Interviewer: What is the target here? I have its sequence and that of the starting binder, an antibody Fv, with residues numbered straight along each chain.

Target sequence: MKYLDYKGYTGSIEYNHDDNLLYGKVLGIQGLISYEGLTGQELENDFKEAINVYLADCKEAGKTPEKPYKGSFNVRISASLHQKAALLAREAKMSLNNFVAESIRLRVTKEKV

Starting Fv, heavy chain then light chain: VH: QVQLVQSGAEVKKPGSSVKVSCKASGGAFNIHLFSWVRQAPGQGLEWMGWIVPLLGKTNYAQKFQGRVIITADESSNTAYMELNSLKSEDTAVYYCAKNKFQYILPDGGVGLGFIRIWGQGTMVTVSS VL: DIVLTQTPLSLPVSLGDQASISCRSSQSLLGSDGNNYLHWYLQKPGQSPKLLIYKASNRFSGVPDRFSGSGSGTDFTLKISRVEAEDLGVYFCSQGFGNYVITFGAGTKLELK

Folding the sequences together gives this model.
Amino acid sequence: MKYLDYKGYTGSIEYNHDDNLLYGKVLGIQGLISYEGLTGQELENDFKEAINVYLADCKEAGKTPEKPYKGSFNVRISASLHQKAALLAREAKMSLNNFVAESIRLRVTKEKV
Amino acid sequence: QVQLVQSGAEVKKPGSSVKVSCKASGGAFNIHLFSWVRQAPGQGLEWMGWIVPLLGKTNYAQKFQGRVIITADESSNTAYMELNSLKSEDTAVYYCAKNKFQYILPDGGVGLGFIRIWGQGTMVTVSS
Amino acid sequence: DIVLTQTPLSLPVSLGDQASISCRSSQSLLGSDGNNYLHWYLQKPGQSPKLLIYKASNRFSGVPDRFSGSGSGTDFTLKISRVEAEDLGVYFCSQGFGNYVITFGAGTKLELK
């Protein structure tokens, strides 16, 4: 697995050769939650602690924690590609939105993420 | 070990500016938090501000607001502190420092921790 | 800004004495996670400050166990059970909590009497 996962947050794992340091950040948020460790266990513990502190501070402040990856986003594509996607969706008797969602699903499944 | 190596001592005239550099070893430069702290001769420690390079986010002590500019260059792993309109009272050793922190929010909430690593210091002397 | 008040400002000792340094905060440093965000540094003559104690009571790596920190909320204490010559210098308490600024106490000079 290429990522850490905790309480719905996904975290990156990177390695610094010069310091023998594992480090990373939570993905898919506008803020920064960072962590580090000399071992995989230290890294995972620091990752979980950072998220727990963040969530506790949000609760005390009455703030809603930032949620990563809401499932909605904007894309820009060429007019030609847009037309082709729309026509193919019509032929498949699905909405353009569903056609795009299925296309993304197939590509993600192919890459084994 | 991560190290912070600062630029050499400087002698400046009143009214001029100084820009001190702080090169960090290792990776992860952009996701860390760097502080600048100064110490006048025989005096205590005075925090000037911090930067998080990834976000380009800075926070300055009120005393230095308008005179200090803290920047970072991710390609060279170097943080900078520029202090303008120098006065004799600005004669001090200037330290860069790397803080442990856990989070920074877009609205400015920060879980700051402690300073883990201090640079060697840069003496800046302001005299006419 | 959070004001940290250190007492005493000067602490003359004989080698082997127990030493105690107080730091009082103008606001509680107890975080929502249950940690106290008060830290201690030692600056030996001619050197950069070095971290001794973080989060009120945790010794940093390599710090001898004769150093201990205690306290909660607004009142904190650093103790040295048996002062050695290498312990001489200026001790600073510090915080970076609550209002996103870092402040320091004025320092306590530990010196031979």

Designer: It is a HicB family protein from bacteria, and the sequence may be only one domain of it. HicB proteins are typically the antitoxin halves of toxin-antitoxin pairs. I write H: and L: before the binder's residues; a residue without a prefix is the target's.

Interviewer: Which part of it does the antibody face?

Designer: A helix beside a strand. The target's helix offers acidic D46, E49, D57 and E60, with A50, V53, Y54 and A56 among them. Its strands add Y23, L32, I33, S34 and E36, and D19 sits in a nearby loop. So the surface mixes greasy patches with negative charge. In the starting model, the long heavy-chain CDR3 does most of the work: H:K100 forms a salt bridge with D46, H:Y103 reaches I33, V53, Y54 and D57, and H:R116 pairs with E36. From the light chain, L:K55 pairs with E49.

Interviewer: How solid is all this?

Designer: Every structure here, and every gain, loss or tie, is a computer's estimate and not a laboratory measurement.

Interviewer: The first mutant joins H:Y103→L and H:P106→L in CDR3 with L:N35→Y in light CDR1. Can I order it without worrying about losing binding?

Designer: No, predicted binding drops, so the start stays the running best. H:Y103 packs against I33, V53, Y54 and D57 and hydrogen-bonds to D57; the leucine only grazes L32 and I33. H:L106 keeps the contacts with Q30 and G31, and L:Y35 gains packing on E49. The loss of the tyrosine's ring and polar group may matter most, but the three swaps aren't separated.

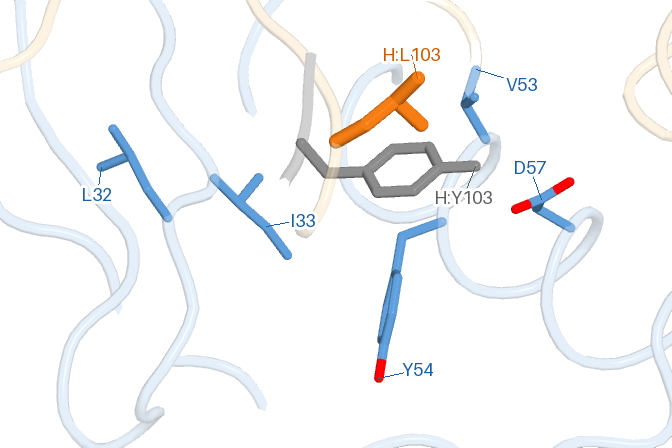
H:Y103→L, with the old side chain in gray, the new one in orange and the target's L32, I33, V53, Y54 and D57 in blue. Throughout, dashed lines are the polar contacts of just the one model drawn; the text goes by what most predictions agree on, which may be fewer bonds.

Interviewer: Next, H:Q102→A in heavy CDR3 with L:S32→A in light CDR1. Explain how the pair changes binding to the target.

Designer: It boosts predicted binding, and this mutant becomes the running best. On paper it gives up a lot: H:Q102 hydrogen-bonds to E49 and pairs backbone to backbone with S34, while L:S32 hydrogen-bonds to D57. What survives is the packing, H:A102 on A50 and V53, L:A32 on A56 and E60. Perhaps small, nonpolar side chains simply suit the alanines and valine there. Which swap helps more is unknown.

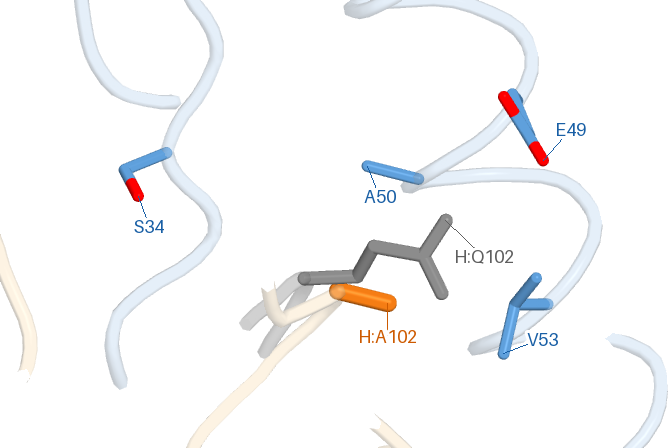
H:Q102→A beside the target's S34, E49, A50 and V53.

Interviewer: Now H:G26→F in heavy CDR1 and H:F101→L in CDR3. Categorise the mutant: affinity-enhancing, affinity-reducing or affinity-neutral?

Designer: Affinity-neutral, by prediction, and it isn't carried forward. H:G26 lightly touches N16 and D19, and the phenylalanine packs on D19. H:F101 packs on L32 and S34; H:L101 loses that packing, but its backbone hydrogen-bonds to S34. Next door, H:A102 regains its backbone pairing with S34 and lets go of V53. Gains and losses may roughly cancel.

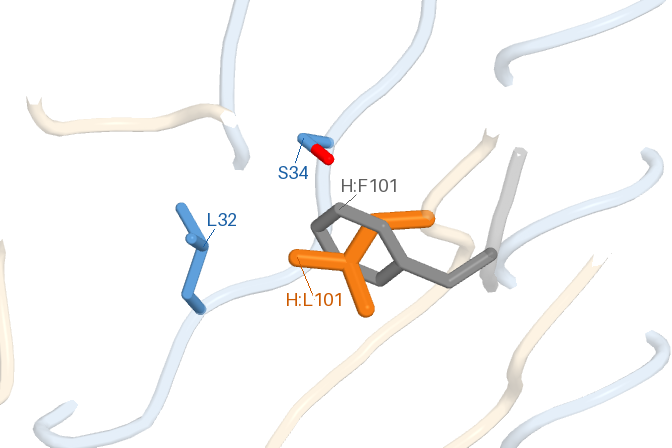
H:F101→L beside the target's L32 and S34.

Interviewer: H:K100→R together with H:A102→M, neighbours in CDR3. Characterise the effect on binding to the target.

Designer: Unfavourable: binding is predicted to suffer, and the running best stands. The contacts don't say why. H:R100 keeps the salt bridge with D46 and adds a hydrogen bond to the backbone of S34. H:M102 still packs on A50 and V53, with its backbone paired to S34. The methionine is bulkier than alanine, which may be a burden, but this mutant can't tell us which swap costs binding.

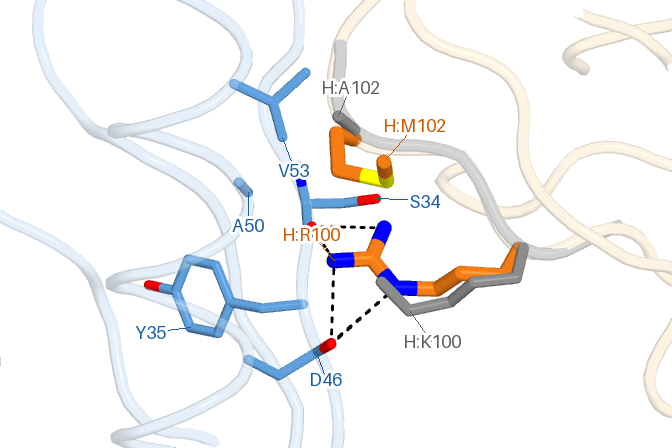
H:A102→M and H:K100→R beside the target's S34, Y35, D46, A50 and V53.

Interviewer: H:I31→H in heavy CDR1 plus H:F101→N in CDR3. Can I order this one without worrying about losing binding?

Designer: No, predicted binding falls by a large margin, and the running best is kept. H:I31 packs on L32. The histidine turns to Y23 and K25, and its backbone hydrogen-bonds to S34. H:N101 leaves L32 and S34 for V53, while H:A102 loses its packing on both A50 and V53. Two greasy side chains become polar beside a greasy patch, a likely reason for the drop, though the swaps can't be judged apart.

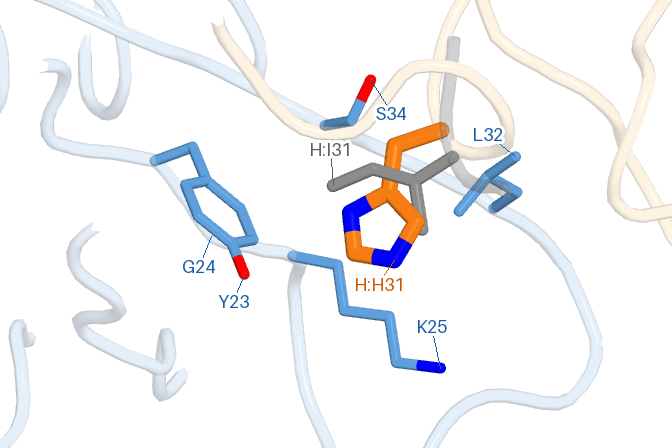
H:I31→H beside the target's Y23, G24, K25, L32 and S34.

Interviewer: H:F101→L again, this time alone. Explain how it changes binding to the target.

Designer: It leaves predicted binding about as it is, so the phenylalanine stays in the running best. The same trade appears: packing on L32 and S34 goes, a backbone hydrogen bond to S34 arrives, and H:A102 pairs with S34 while leaving V53. Leucine is still greasy, which may be why this position tolerates it.

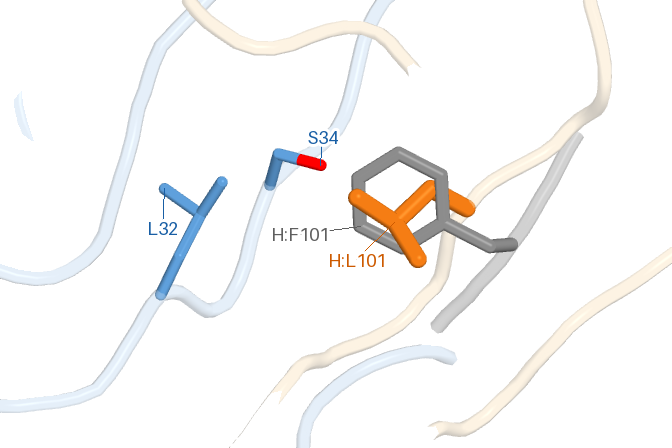
H:F101→L, as a single swap, beside the target's L32 and S34.

Interviewer: H:I31→Y in heavy CDR1, on its own. Affinity-enhancing, affinity-reducing or affinity-neutral?

Designer: Affinity-neutral, as modelled, and not adopted. The isoleucine sits on L32. The tyrosine spreads over E14, Y23, G24 and K25, with a hydrogen bond to E14 and another from its backbone to S34. That longer list of contacts earns no predicted gain, perhaps because the packing on L32 is given up for it.

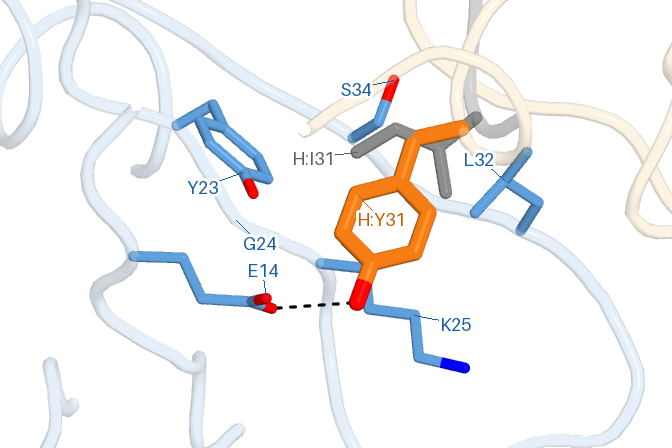
H:I31→Y beside the target's E14, Y23, G24, K25, L32 and S34.

Interviewer: A triple mutant: H:L105→H in heavy CDR3, L:D33→F in light CDR1 and L:K55→H in light CDR2. Characterise its effect on binding to the target.

Designer: Unfavourable: predicted binding suffers, and the running best doesn't move. H:L105 packs on Y54, while the histidine only brushes E66. L:K55 holds a salt bridge with E49, and L:H55 has just a faint contact there. L:F33 shifts from V53 to L55 and A56. Losing a charge pair and a greasy contact at once is a plausible cause, but no single swap can be blamed.

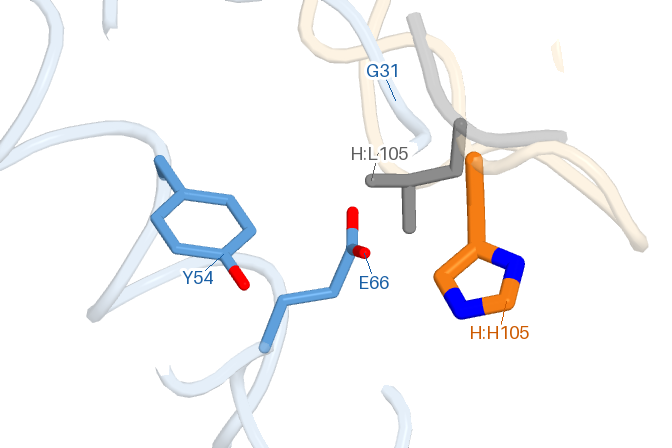
H:L105→H beside the target's G31, Y54 and E66.

Interviewer: L:A32→K in light CDR1. The helix there is acidic. Can I order it without worrying about losing binding?

Designer: No, binding is expected to drop, and L:A32 remains in the running best. The alanine packs on A56 and E60. The lysine keeps only E60, and despite the opposite charges no salt bridge forms in the model. A long, charged side chain probably fits poorly against A56. This is a single swap, so the predicted loss belongs to it.

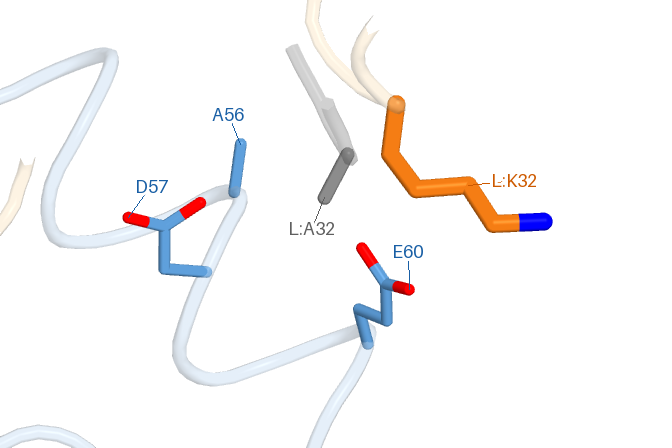
L:A32→K beside the target's A56, D57 and E60.

Interviewer: H:G26→H, at the start of heavy CDR1. Explain how it changes binding to the target.

Designer: It leaves binding as is, according to the prediction, and the glycine stays. H:G26 lightly touches N16 and D19; the histidine packs on both. The added contact brings no visible benefit, possibly because it lies on a polar edge of the site.

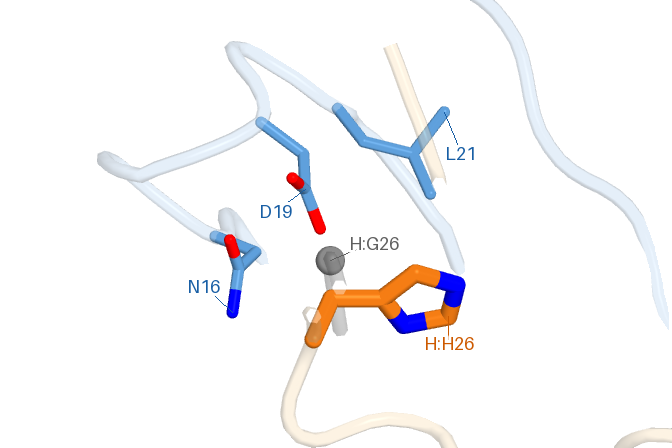
H:G26→H beside the target's N16, D19 and L21.

Interviewer: Three heavy-chain swaps now: H:I31→F in CDR1, with H:A102→N and H:L105→I in CDR3. How do you categorise the mutant?

Designer: Affinity-neutral, again by prediction, so none of the three is kept. H:F31 trades L32 for Y23, G24 and K25. H:N102 still packs on A50 and V53, and H:I105 still packs on Y54. With most of the packing preserved, a level result is reasonable, though small opposing effects could be hidden inside it.

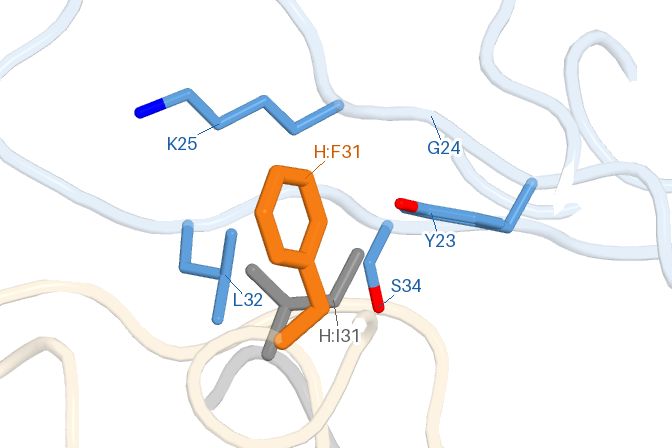
H:I31→F beside the target's Y23, G24, K25, L32 and S34.

Interviewer: H:A28→G in heavy CDR1, a single swap that removes one small side chain. Characterise the effect on binding to the target.

Designer: Favourable: binding is predicted to improve, and H:G28 joins the running best. H:A28 packs on Y23, and the glycine hardly meets it. Meanwhile the backbone of H:G26 picks up a hydrogen bond to D19. That may help, but the contacts give only a partial explanation. The credit is clear, though, since nothing else changes.

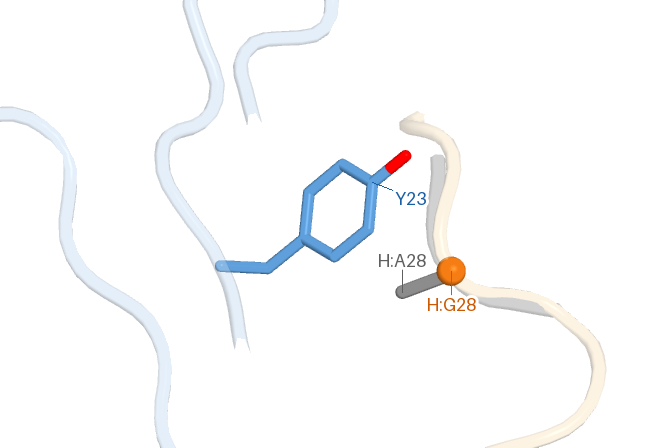
H:A28→G beside the target's Y23.

Interviewer: From there, H:G28→K and H:I31→V in CDR1 with H:V52→G in CDR2. Can I order this mutant without worrying about losing binding?

Designer: No, predicted binding drops sharply, and the running best stays put. In that running best, H:I31 packs on G24, K25, L32 and S34, and its backbone hydrogen-bonds to S34. H:V31 has no lasting contact with the target at all. H:K28 merely skims N16 and Y23, H:G52 loses a light touch on L32, and the hydrogen bonds from H:S25 and H:G26 to D19 disappear. Less greasy surface near L32 probably contributes, but the three swaps remain tangled.

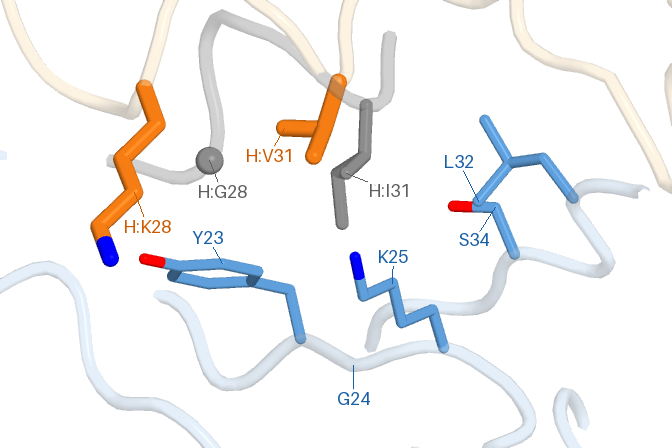
H:I31→V and H:G28→K beside the target's Y23, G24, K25, L32 and S34.

Interviewer: H:N30→S, also in heavy CDR1. Explain how it changes binding to the target.

Designer: It leaves predicted binding essentially unaltered, and H:N30 is retained. Neither side chain has a steady contact with the target, which fits the result. Around it, H:H32 gains a hydrogen bond to E36 and H:L54 loses its packing on L32.

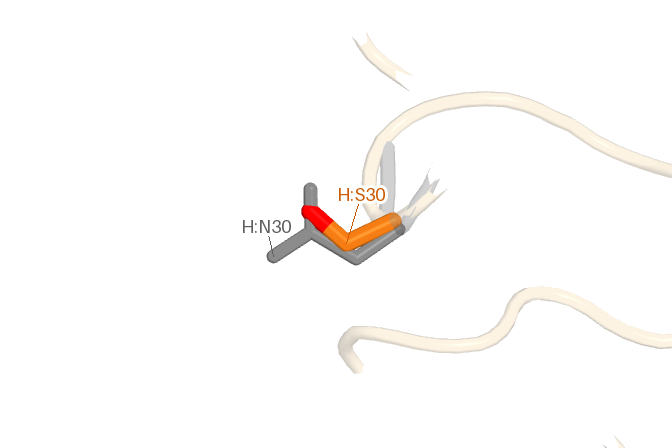
H:N30→S, with no target residue close enough to be drawn.

Interviewer: H:Y103→R in heavy CDR3 with L:Y37→H in light CDR1. Which category: affinity-enhancing, affinity-reducing or affinity-neutral?

Designer: Affinity-reducing, the model says, so neither swap is carried on. H:R103 does form a salt bridge with D57 and still packs on V53 and Y54, but contact with I33 goes. H:A102 also loses A50 and V53, and L:H37 drops a faint touch on V53. The new charge pair apparently doesn't repay the lost greasy packing, although L:Y37→H may share the cost.

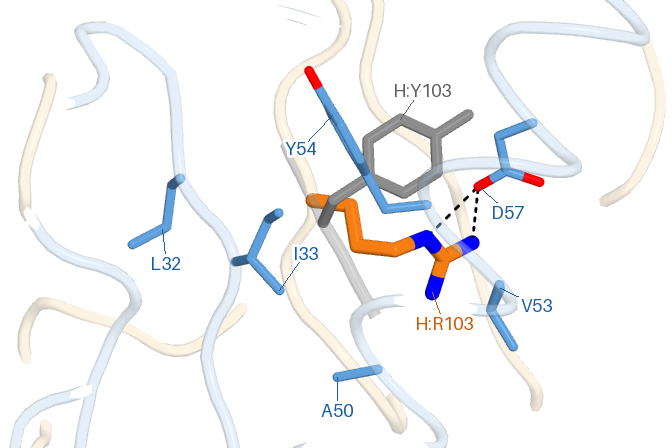
H:Y103→R beside the target's L32, I33, A50, V53, Y54 and D57.

Interviewer: H:I104→V and H:G109→T in heavy CDR3, plus L:D33→S in light CDR1. Characterise the mutant's effect on binding to the target.

Designer: Favourable: predicted binding improves, and all three swaps enter the running best. The direct contacts barely change. H:V104 keeps its backbone pairing with L32, H:T109 touches nothing steadily, as with the glycine, and L:S33 still packs on V53. Elsewhere, H:Q1 reaches L38 and H:L112 reaches V53, while several hydrogen bonds from heavy CDR1 vanish. Removing the negative charge of L:D33 near an acidic helix may help, but the mutant doesn't isolate it.

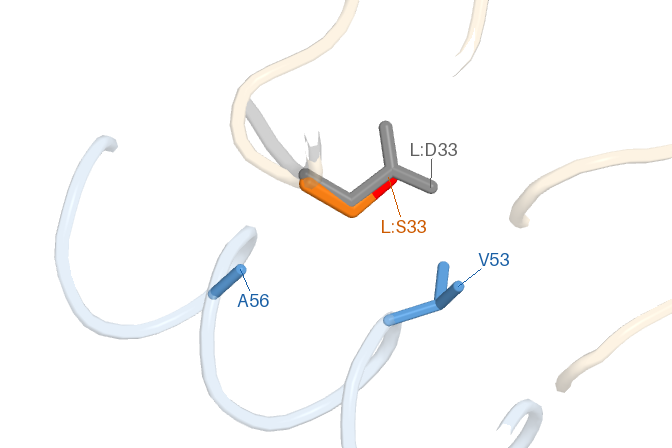
L:D33→S beside the target's V53 and A56.

Interviewer: H:K100→R in heavy CDR3, now by itself. Can I order it without worrying about losing binding?

Designer: No, binding likely drops, by prediction, and the lysine stays. The salt bridge with D46 is there with either residue, so the contacts don't account for the loss. The one visible cost is H:Q1 letting go of L38, against small gains at D19 and K25. Arginine is the bulkier of the two, which might matter in this spot.

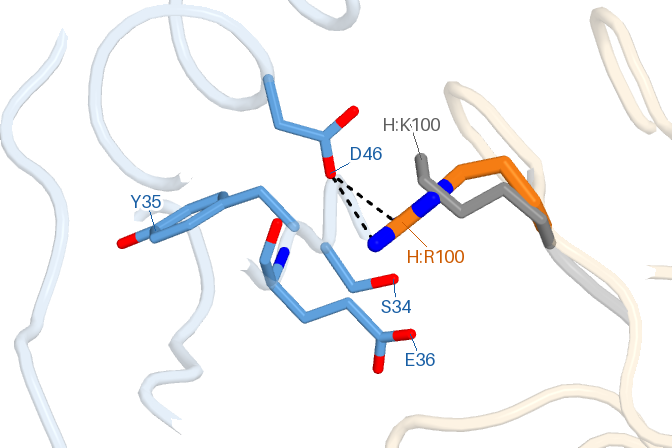
H:K100→R beside the target's S34, Y35, E36 and D46.

Interviewer: So which design ends up best, and how does it compare with the start?

Designer: The mutant carrying H:V104, H:T109 and L:S33 on top of H:A102, L:A32 and H:G28. It is predicted to bind far better than the start, with a confidently modelled interface. Whether it truly binds is unknown.

Final design, heavy chain then light chain: VH: QVQLVQSGAEVKKPGSSVKVSCKASGGGFNIHLFSWVRQAPGQGLEWMGWIVPLLGKTNYAQKFQGRVIITADESSNTAYMELNSLKSEDTAVYYCAKNKFAYVLPDGTVGLGFIRIWGQGTMVTVSS VL: DIVLTQTPLSLPVSLGDQASISCRSSQSLLGASGNNYLHWYLQKPGQSPKLLIYKASNRFSGVPDRFSGSGSGTDFTLKISRVEAEDLGVYFCSQGFGNYVITFGAGTKLELK

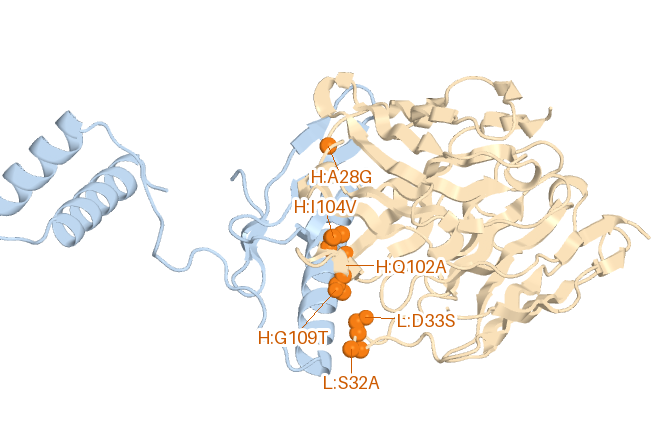
The whole final complex, with the target in pale blue, the binder in pale orange and the side chains that differ from the start as orange spheres.

Interviewer: What, then, does this target want from a binder?

Designer: The predictions favor a greasy core ringed by well-placed charges. At H:103 they favor tyrosine, which covers I33, V53 and Y54 and hydrogen-bonds to D57; leucine and arginine both sit in weaker mutants, each with other swaps alongside. At H:101, phenylalanine and leucine come out level, while asparagine appears only in a mutant that falls badly. H:31 accepts isoleucine or tyrosine, and phenylalanine in a level triple; histidine and valine occur only in the two steepest drops, never alone.

Interviewer: And the small and charged positions?

Designer: Small residues look right at L:32, where alanine beats lysine outright, and at H:28, where glycine beats alanine. Alanine at H:102 and serine at L:33 arrive in winning combinations, so their own shares are uncertain. For charge, keep lysine at H:100 facing D46: arginine alone is predicted to be worse. Lysine at L:55 facing E49 also seems worth keeping, though its loss is tested only among other swaps. H:26 and H:30 look tolerant, with little to gain from the swaps tried.

Interviewer: What should a designer avoid?

Designer: Trading greasy packing near L32, I33 and V53 for polar groups, and assuming that any positive charge will profit from the acidic helix. L:K32 finds no partner, and H:R103 finds one yet still sits in a weaker mutant. Nor does a longer list of contacts guarantee a better prediction: the first improvement here gives up several hydrogen bonds.